Minibinder variants against a Leptospira D-Ala-D-Ala carboxypeptidase family metallohydrolase

The target was a D-Ala-D-Ala carboxypeptidase family metallohydrolase from Leptospira.

Target sequence (possibly one domain of the protein): MEKFLRDHKVLSVVPAEQLLRQGTDWRQTESQPFAIPPRDIWPNILSTLRVIRDLILPEIGPVTVVSGFREAEYNRKAGGAKSSRHLQFSALDMIPDSEIDSVHLKEKLFVIWQKEGSARKIGVGLYSRNRFHIDTLGFRKWEK

Starting binder sequence: SYEEQFEIYSSFLKSRIKDLADLLDNYKGQSLKEVARRARQHAEAISELANSVIRALEKEKAAQ

All structures and effects on binding described here came from computation, and none was measured in an experiment.

Candidate 1. The binder mutations Ser11Asn/Arg16Phe, both in helix 1, were predicted to be deleterious. In the starting design, Ser11 hydrogen-bonded to target Glu2, while Arg16 lay against target Glu17 and formed a salt bridge with it. The candidate could not be placed reliably on the target, so its new contacts were unknown. Phenylalanine cannot pair with a carboxylate as arginine does, which was one plausible cost, but the effects of the two mutations could not be separated. The starting design remained the parent sequence.

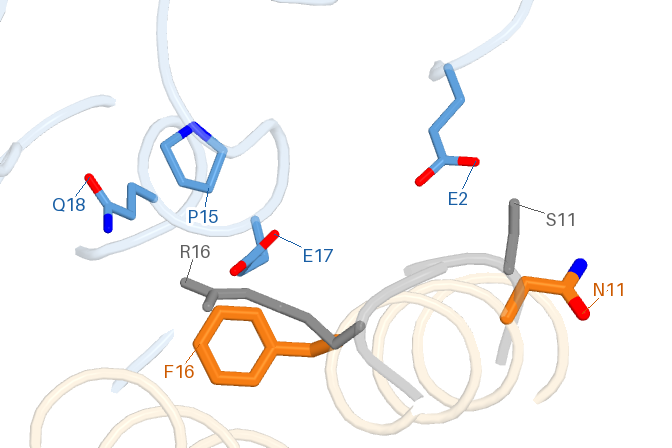
Ser11Asn/Arg16Phe near target Glu2, Pro15, Glu17 and Gln18, with old side chains in gray, new ones in orange and target residues in blue. Here and below, any dashes link polar atoms that lie close in one sampled model; the text counts only contacts that most of the models share.

Candidate 2. With Phe12Leu in helix 1, computed binding went up. The phenylalanine had touched target Met1, Glu2, Ala16, Glu17 and Leu20, whereas the leucine kept to Glu2, Ala16 and Glu17. A broader footprint was therefore no advantage here. Leucine is still hydrophobic but is smaller and more flexible, so it may have fitted more easily against the alanine and the nonpolar stems of the glutamates. This candidate became the parent sequence.

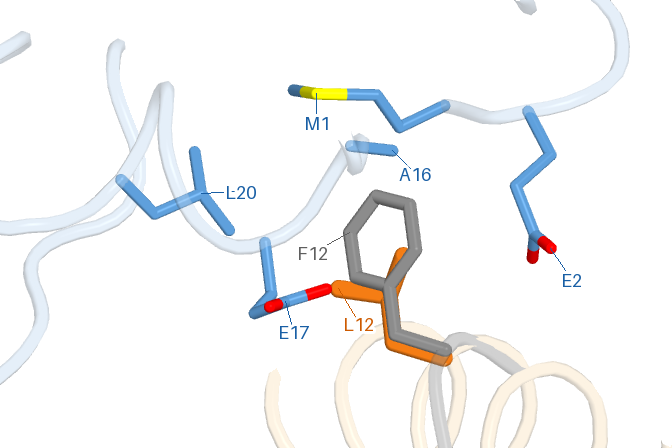
Phe12Leu with target Met1, Glu2, Ala16, Glu17 and Leu20.

Candidate 3. Ala21Val, farther along helix 1, made the modelled interface deteriorate and was dropped. Neither alanine nor valine was in consistent contact with the target, so the contacts did not explain the result. Valine branches close to the backbone and suits a helix less well than alanine, which left an indirect effect on the binder's own fold as a possibility.

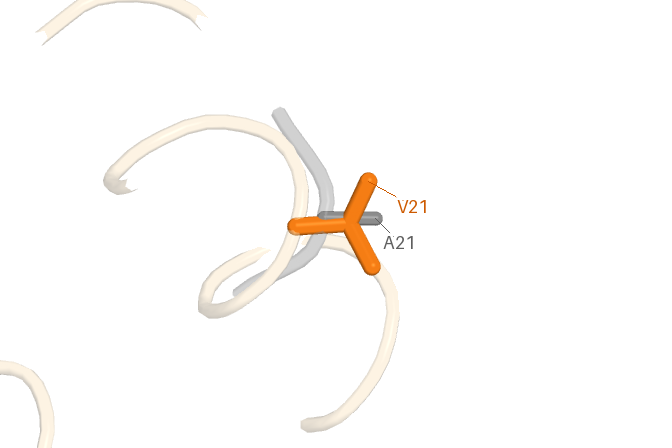
Ala21Val on the binder, with no target residue near enough to be drawn.

Candidate 4. Ile8Trp in helix 1 was predicted to be strongly deleterious. The isoleucine had rested against target Ile36 and Trp42, a good chemical match between an aliphatic side chain and a hydrophobic patch. With tryptophan, the model found no dependable arrangement of the two proteins. The large, rigid indole probably needed more room than this patch offered, despite being hydrophobic itself. Ile8 was retained.

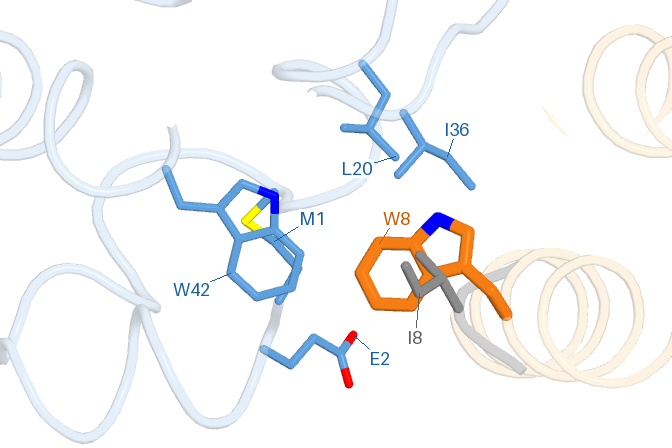
Ile8Trp among target Met1, Glu2, Leu20, Ile36 and Trp42.

Candidate 5. After Glu4Trp, near the start of helix 1, computed binding went down. The glutamate's salt bridge with target Arg39 was lost, and the tryptophan leaned on target Ile36 instead. The backbone of binder Leu12 also gained a hydrogen bond to target Glu2. These additions apparently did not make up for the missing charge pair, and the parent sequence kept Glu4.

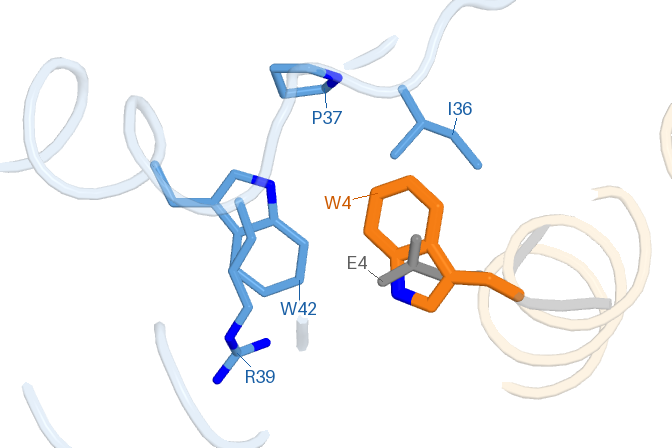
Glu4Trp beside target Ile36, Pro37, Arg39 and Trp42.

Candidate 6. Leu12Arg caused the modelled interface to deteriorate sharply. Leucine had fitted against target Glu2, Ala16 and Glu17, but no trustworthy complex emerged with arginine. The nearby glutamates might have seemed to invite a positive charge. However, both phenylalanine and leucine had made packing contacts here, suggesting a close-fitting site that poorly accommodated a long side chain with a strongly hydrated tip. Leu12 stayed.

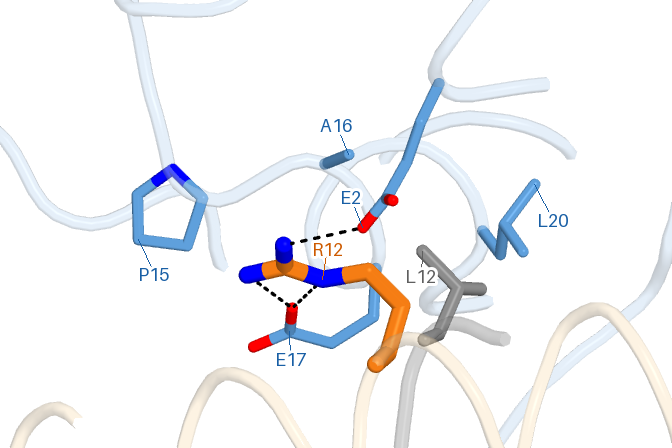
Leu12Arg with target Glu2, Pro15, Ala16, Glu17 and Leu20.

Candidate 7. Tyr9Pro/Arg55Lys changed one position in each helix, and computed binding went down steeply. Tyr9 had spanned target Phe34 and Ile36, while proline reached only Ile36. Lys55 preserved the arginine's contact with target Gln32, and binder Glu48 gained a salt bridge with target Arg21. Proline was the likelier cause, since it removed an aromatic contact and lacks the backbone NH that a helix uses for hydrogen bonding, although neither mutation was tested alone. Both were discarded.

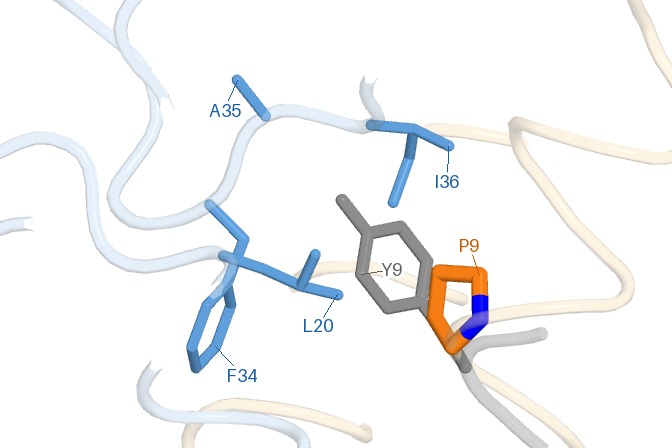
Tyr9Pro opposite target Leu20, Phe34, Ala35 and Ile36.

Candidate 8. The pair Ser11Ala/Leu49Phe was predicted to be highly deleterious. In the parent sequence, Ser11 hydrogen-bonded to target Glu2, and Leu49 in helix 2 sat against target Glu17 and Phe34. The candidate's position on the target was too uncertain for its contacts to be read. Alanine lacks the hydroxyl needed for the hydrogen bond, and phenylalanine may have crowded the leucine's site, but this comparison could not divide the cost between them. The parent sequence was unchanged.

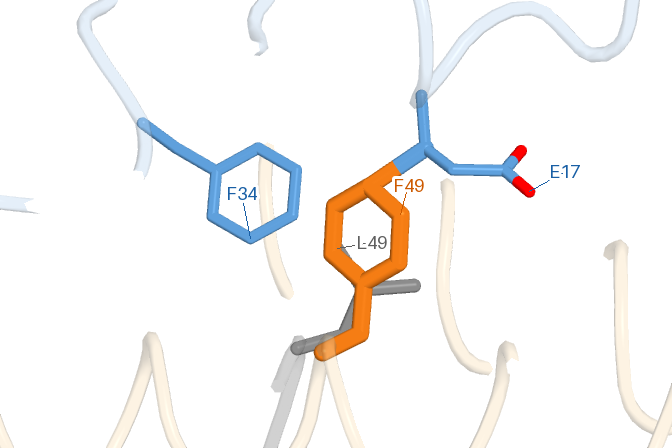
Leu49Phe next to target Glu17 and Phe34.

Candidate 9. With Glu60Met, near the end of helix 2, the modelled interface improved. Position 60 made no lasting contact with the target before or after. Elsewhere, binder Glu48 gained a salt bridge with target Arg21, and binder Arg16 stopped packing against target Glu17 while keeping its salt bridge there. These distant shifts did not clearly account for the gain, which might have reflected a change in helix stability or overall charge. Glu60Met joined Phe12Leu in the parent sequence.

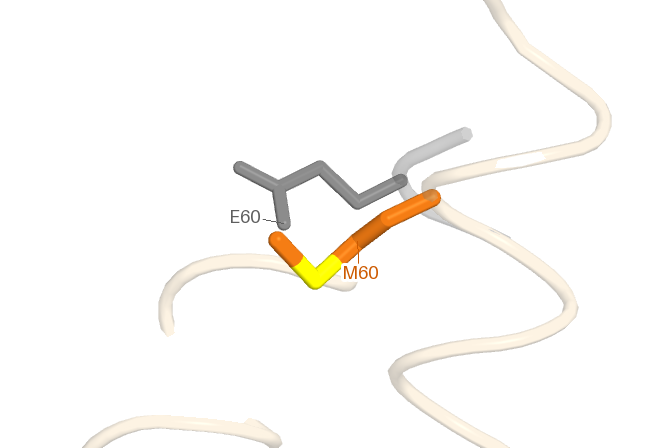
Glu60Met on the binder, with no target residue within drawing distance.

Candidate 10. Gln5Leu/Arg16Trp, both in helix 1, sent computed binding far down. Gln5 had lain against target Ile36, and Arg16 had touched target Pro15 while pairing its charge with target Glu17. The model could not settle on a binding mode for the candidate. As in candidate 1, an aromatic replacement for Arg16 came with an unreliable complex, which suggested that the positive charge mattered. A second mutation was present each time, so the inference remained tentative. Neither change was kept.

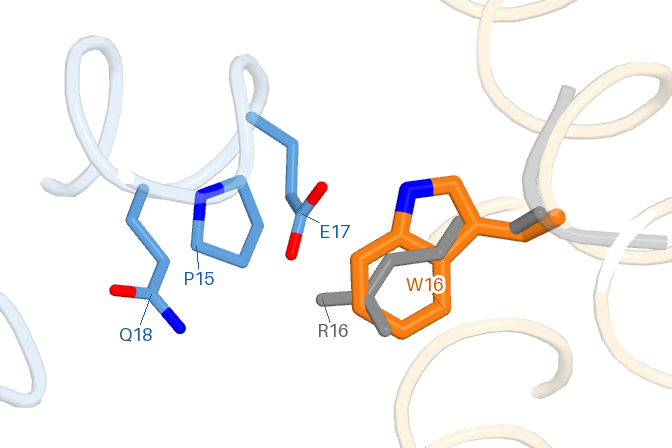
Arg16Trp, with the variant superimposed on the earlier design's pose, near target Pro15, Glu17 and Gln18.

Candidate 11. Under Glu4Arg/Leu12His, the modelled interface deteriorated severely. Arg4 made no stable target contact where glutamate had paired with target Arg39, and His12 kept the leucine's contact with target Glu17 but not with Glu2. The losses spread along helix 1, as Gln5 left target Ile36, Ile8 left target Trp42, and Ser11 lost its hydrogen bond to target Glu2. Meanwhile, binder Lys33 formed a salt bridge with target Glu99, and binder Arg37 both touched and paired with target Asp97. The pattern suggested a shifted binder, perhaps through repulsion from Arg39, a poor fit of the more polar histidine, or both. The candidate was set aside.

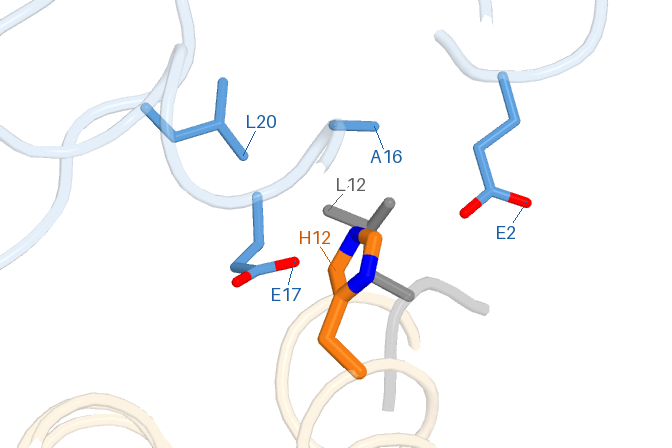
Leu12His with target Glu2, Ala16, Glu17 and Leu20.

Candidate 12. Glu48Gln/Arg55His, both in helix 2, was predicted to be roughly neutral. Gln48 still lay against target Phe34 but lacked the glutamate's salt bridge with target Arg21. His55 still touched target Gln32 but lacked the arginine's hydrogen bond to it. With the packing preserved, these polar interactions seemed to contribute little, unless the mutations had opposing effects that cancelled. The parent sequence was not replaced.

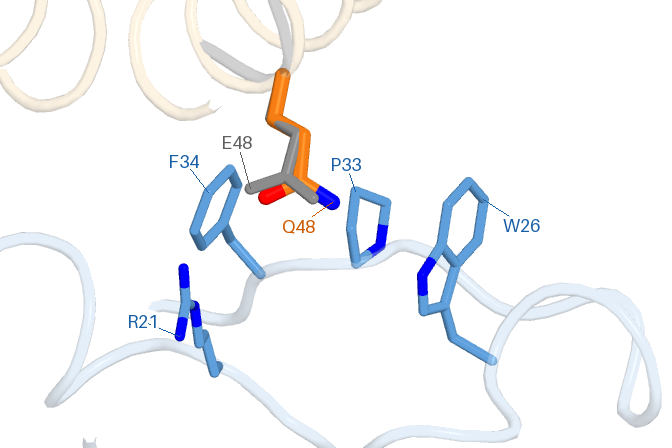
Glu48Gln near target Arg21, Trp26, Pro33 and Phe34.

Candidate 13. Ala45Ser/Glu48Gln, about one turn apart on helix 2, was predicted to be beneficial. Ala45 had only grazed target Glu17, whereas serine packed against it and hydrogen-bonded to both Glu17 and target Arg21. Gln48 again gave up the Arg21 salt bridge and stayed on target Phe34. Elsewhere, binder Arg16 added a salt bridge with target Glu2 and resumed packing against Glu17, binder Arg37 came to rest against target Asp97, and binder Ser11 lost its hydrogen bond to Glu2. A hydroxyl can both donate and accept hydrogen bonds, which suits a spot between an acidic and a basic residue. The neutral result of candidate 12 also pointed toward the serine, but Ala45Ser was never tested alone and may have depended on Gln48. Both mutations entered the parent sequence.

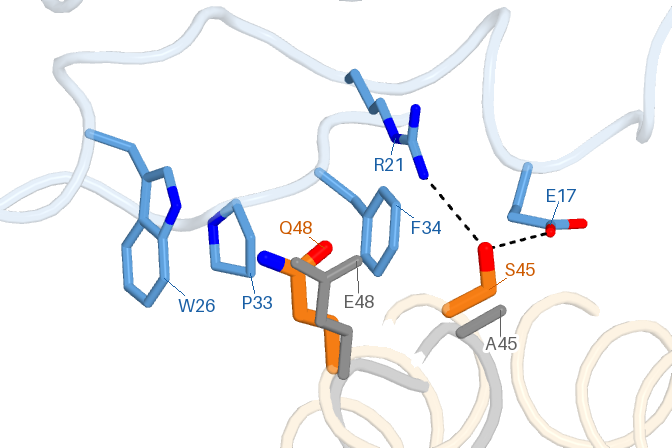
Ala45Ser/Glu48Gln with target Glu17, Arg21, Trp26, Pro33 and Phe34.

Candidate 14. When Leu49Arg was introduced in helix 2, computed binding went down by a wide margin. Leucine had contacted target Glu17 and Phe34, and the arginine variant yielded no credible docked structure. As at position 12, a neighboring glutamate was not enough to make arginine suitable. The site probably called for compact nonpolar packing against the aromatic ring and the glutamate's carbon chain. Leu49 was retained.

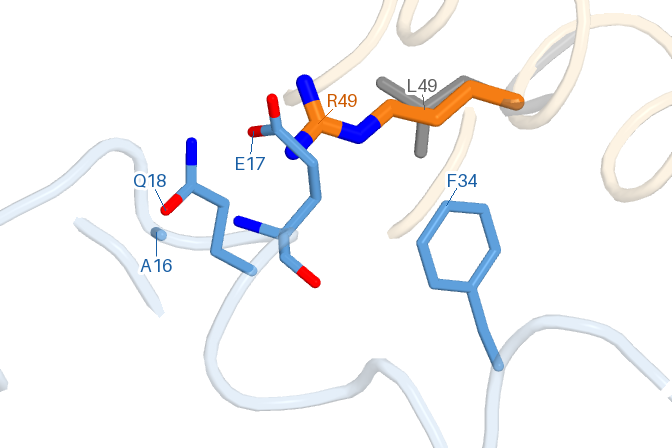
Leu49Arg, with the variant overlaid on the earlier design's pose, near target Ala16, Glu17, Gln18 and Phe34.

Candidate 15. Glu4Leu/Tyr9Leu in helix 1 made the modelled interface deteriorate. Leu4 traded the salt bridge with target Arg39 for contact with target Ile36, while Leu9 reached target Phe34 and Ile36 just as tyrosine had. Binder Arg16 also lost its packing against target Pro15, binder Arg37 its packing against target Asp97, and binder Ser45 its hydrogen bond to target Arg21. The exchange at position 4 resembled that in candidate 5 and could have explained the decline, though removing the tyrosine ring may also have contributed. Neither mutation was carried forward.

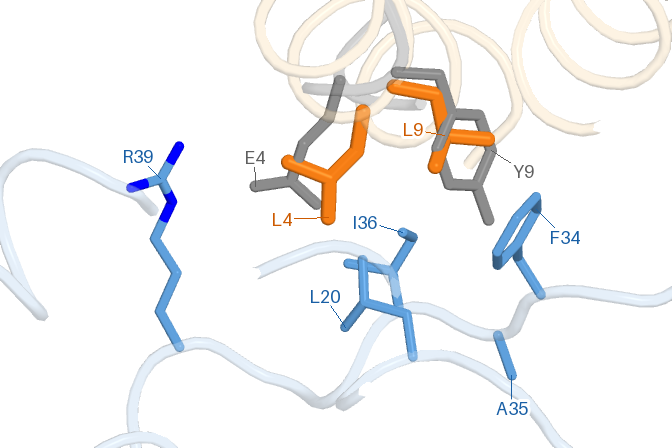
Glu4Leu/Tyr9Leu alongside target Leu20, Phe34, Ala35, Ile36 and Arg39.

Candidate 16. Leu49Phe, this time on its own, was predicted to be strongly deleterious. Where leucine had sat against target Glu17 and Phe34, phenylalanine left the binder without a well-defined placement. The mutation was thus sufficient for a large loss in this background, and it probably contributed to the one in candidate 8. Together with Leu49Arg, it suggested that the site had little room for a larger side chain, whether charged or hydrophobic. The parent sequence stood.

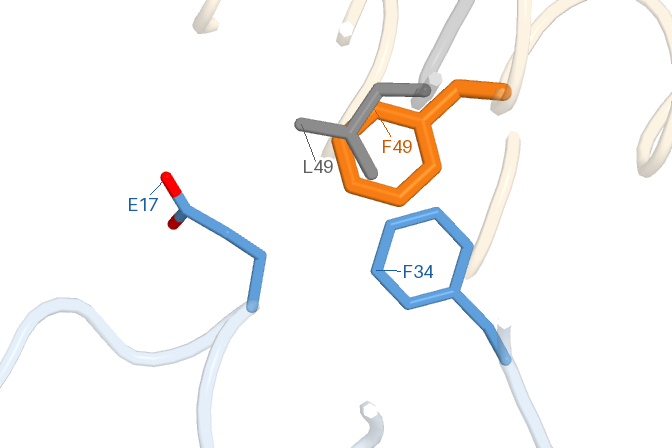
Leu49Phe shown with target Glu17 and Phe34.

The best design overall was candidate 13, which carried Phe12Leu/Ala45Ser/Glu48Gln/Glu60Met. Its computed binding was far above that of the starting design, and its interface was predicted with confidence.

Final binder sequence: SYEEQFEIYSSLLKSRIKDLADLLDNYKGQSLKEVARRARQHAESISQLANSVIRALEKMKAAQ

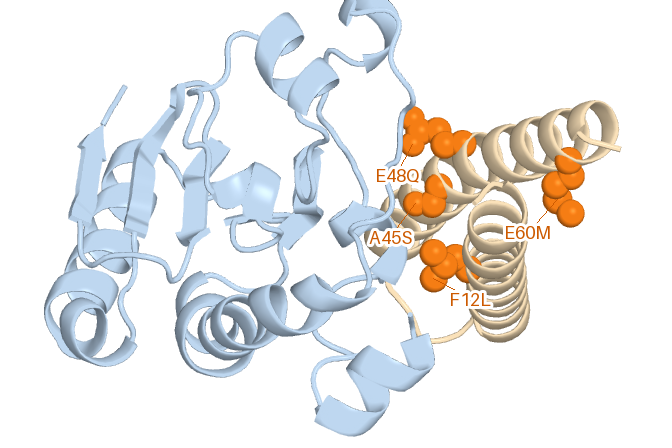
The whole final complex, with the target in pale blue, the binder in pale orange and the side chains that differ from the start as orange spheres.

Overall, the predictions favored a binder with closely fitted hydrophobic side chains on both helices: Ile8 against target Ile36 and Trp42, Tyr9 against target Phe34 and Ile36, Leu12 against target Glu2 and Glu17, and Leu49 against target Glu17 and Phe34. Medium-sized aliphatic residues did best among those tried at positions 8, 12 and 49.

Around this core, the predictions favored complementary polar groups. These were an acidic residue at binder position 4 for target Arg39, probably an arginine at 16 for target Glu2 and Glu17, and a small hydroxyl at 45, introduced together with Gln48, to bridge target Glu17 and Arg21. The final model also had hydrogen bonds from binder Ser15 to target Glu2 and from binder Gln41 to target Thr64, but neither position was varied. The salt bridge at binder position 48 and the hydrogen bond at 55 appeared dispensable. Away from the interface, alanine was preferred to valine at 21, and methionine to glutamate at 60.

The predictions argued against aromatic bulk at binder positions 8 and 49, arginine at 12 or 49, and exchanging the charge pair at 4 for hydrophobic contact. On the weaker evidence of paired mutations, they also disfavored proline at 9 and aromatic residues at 16.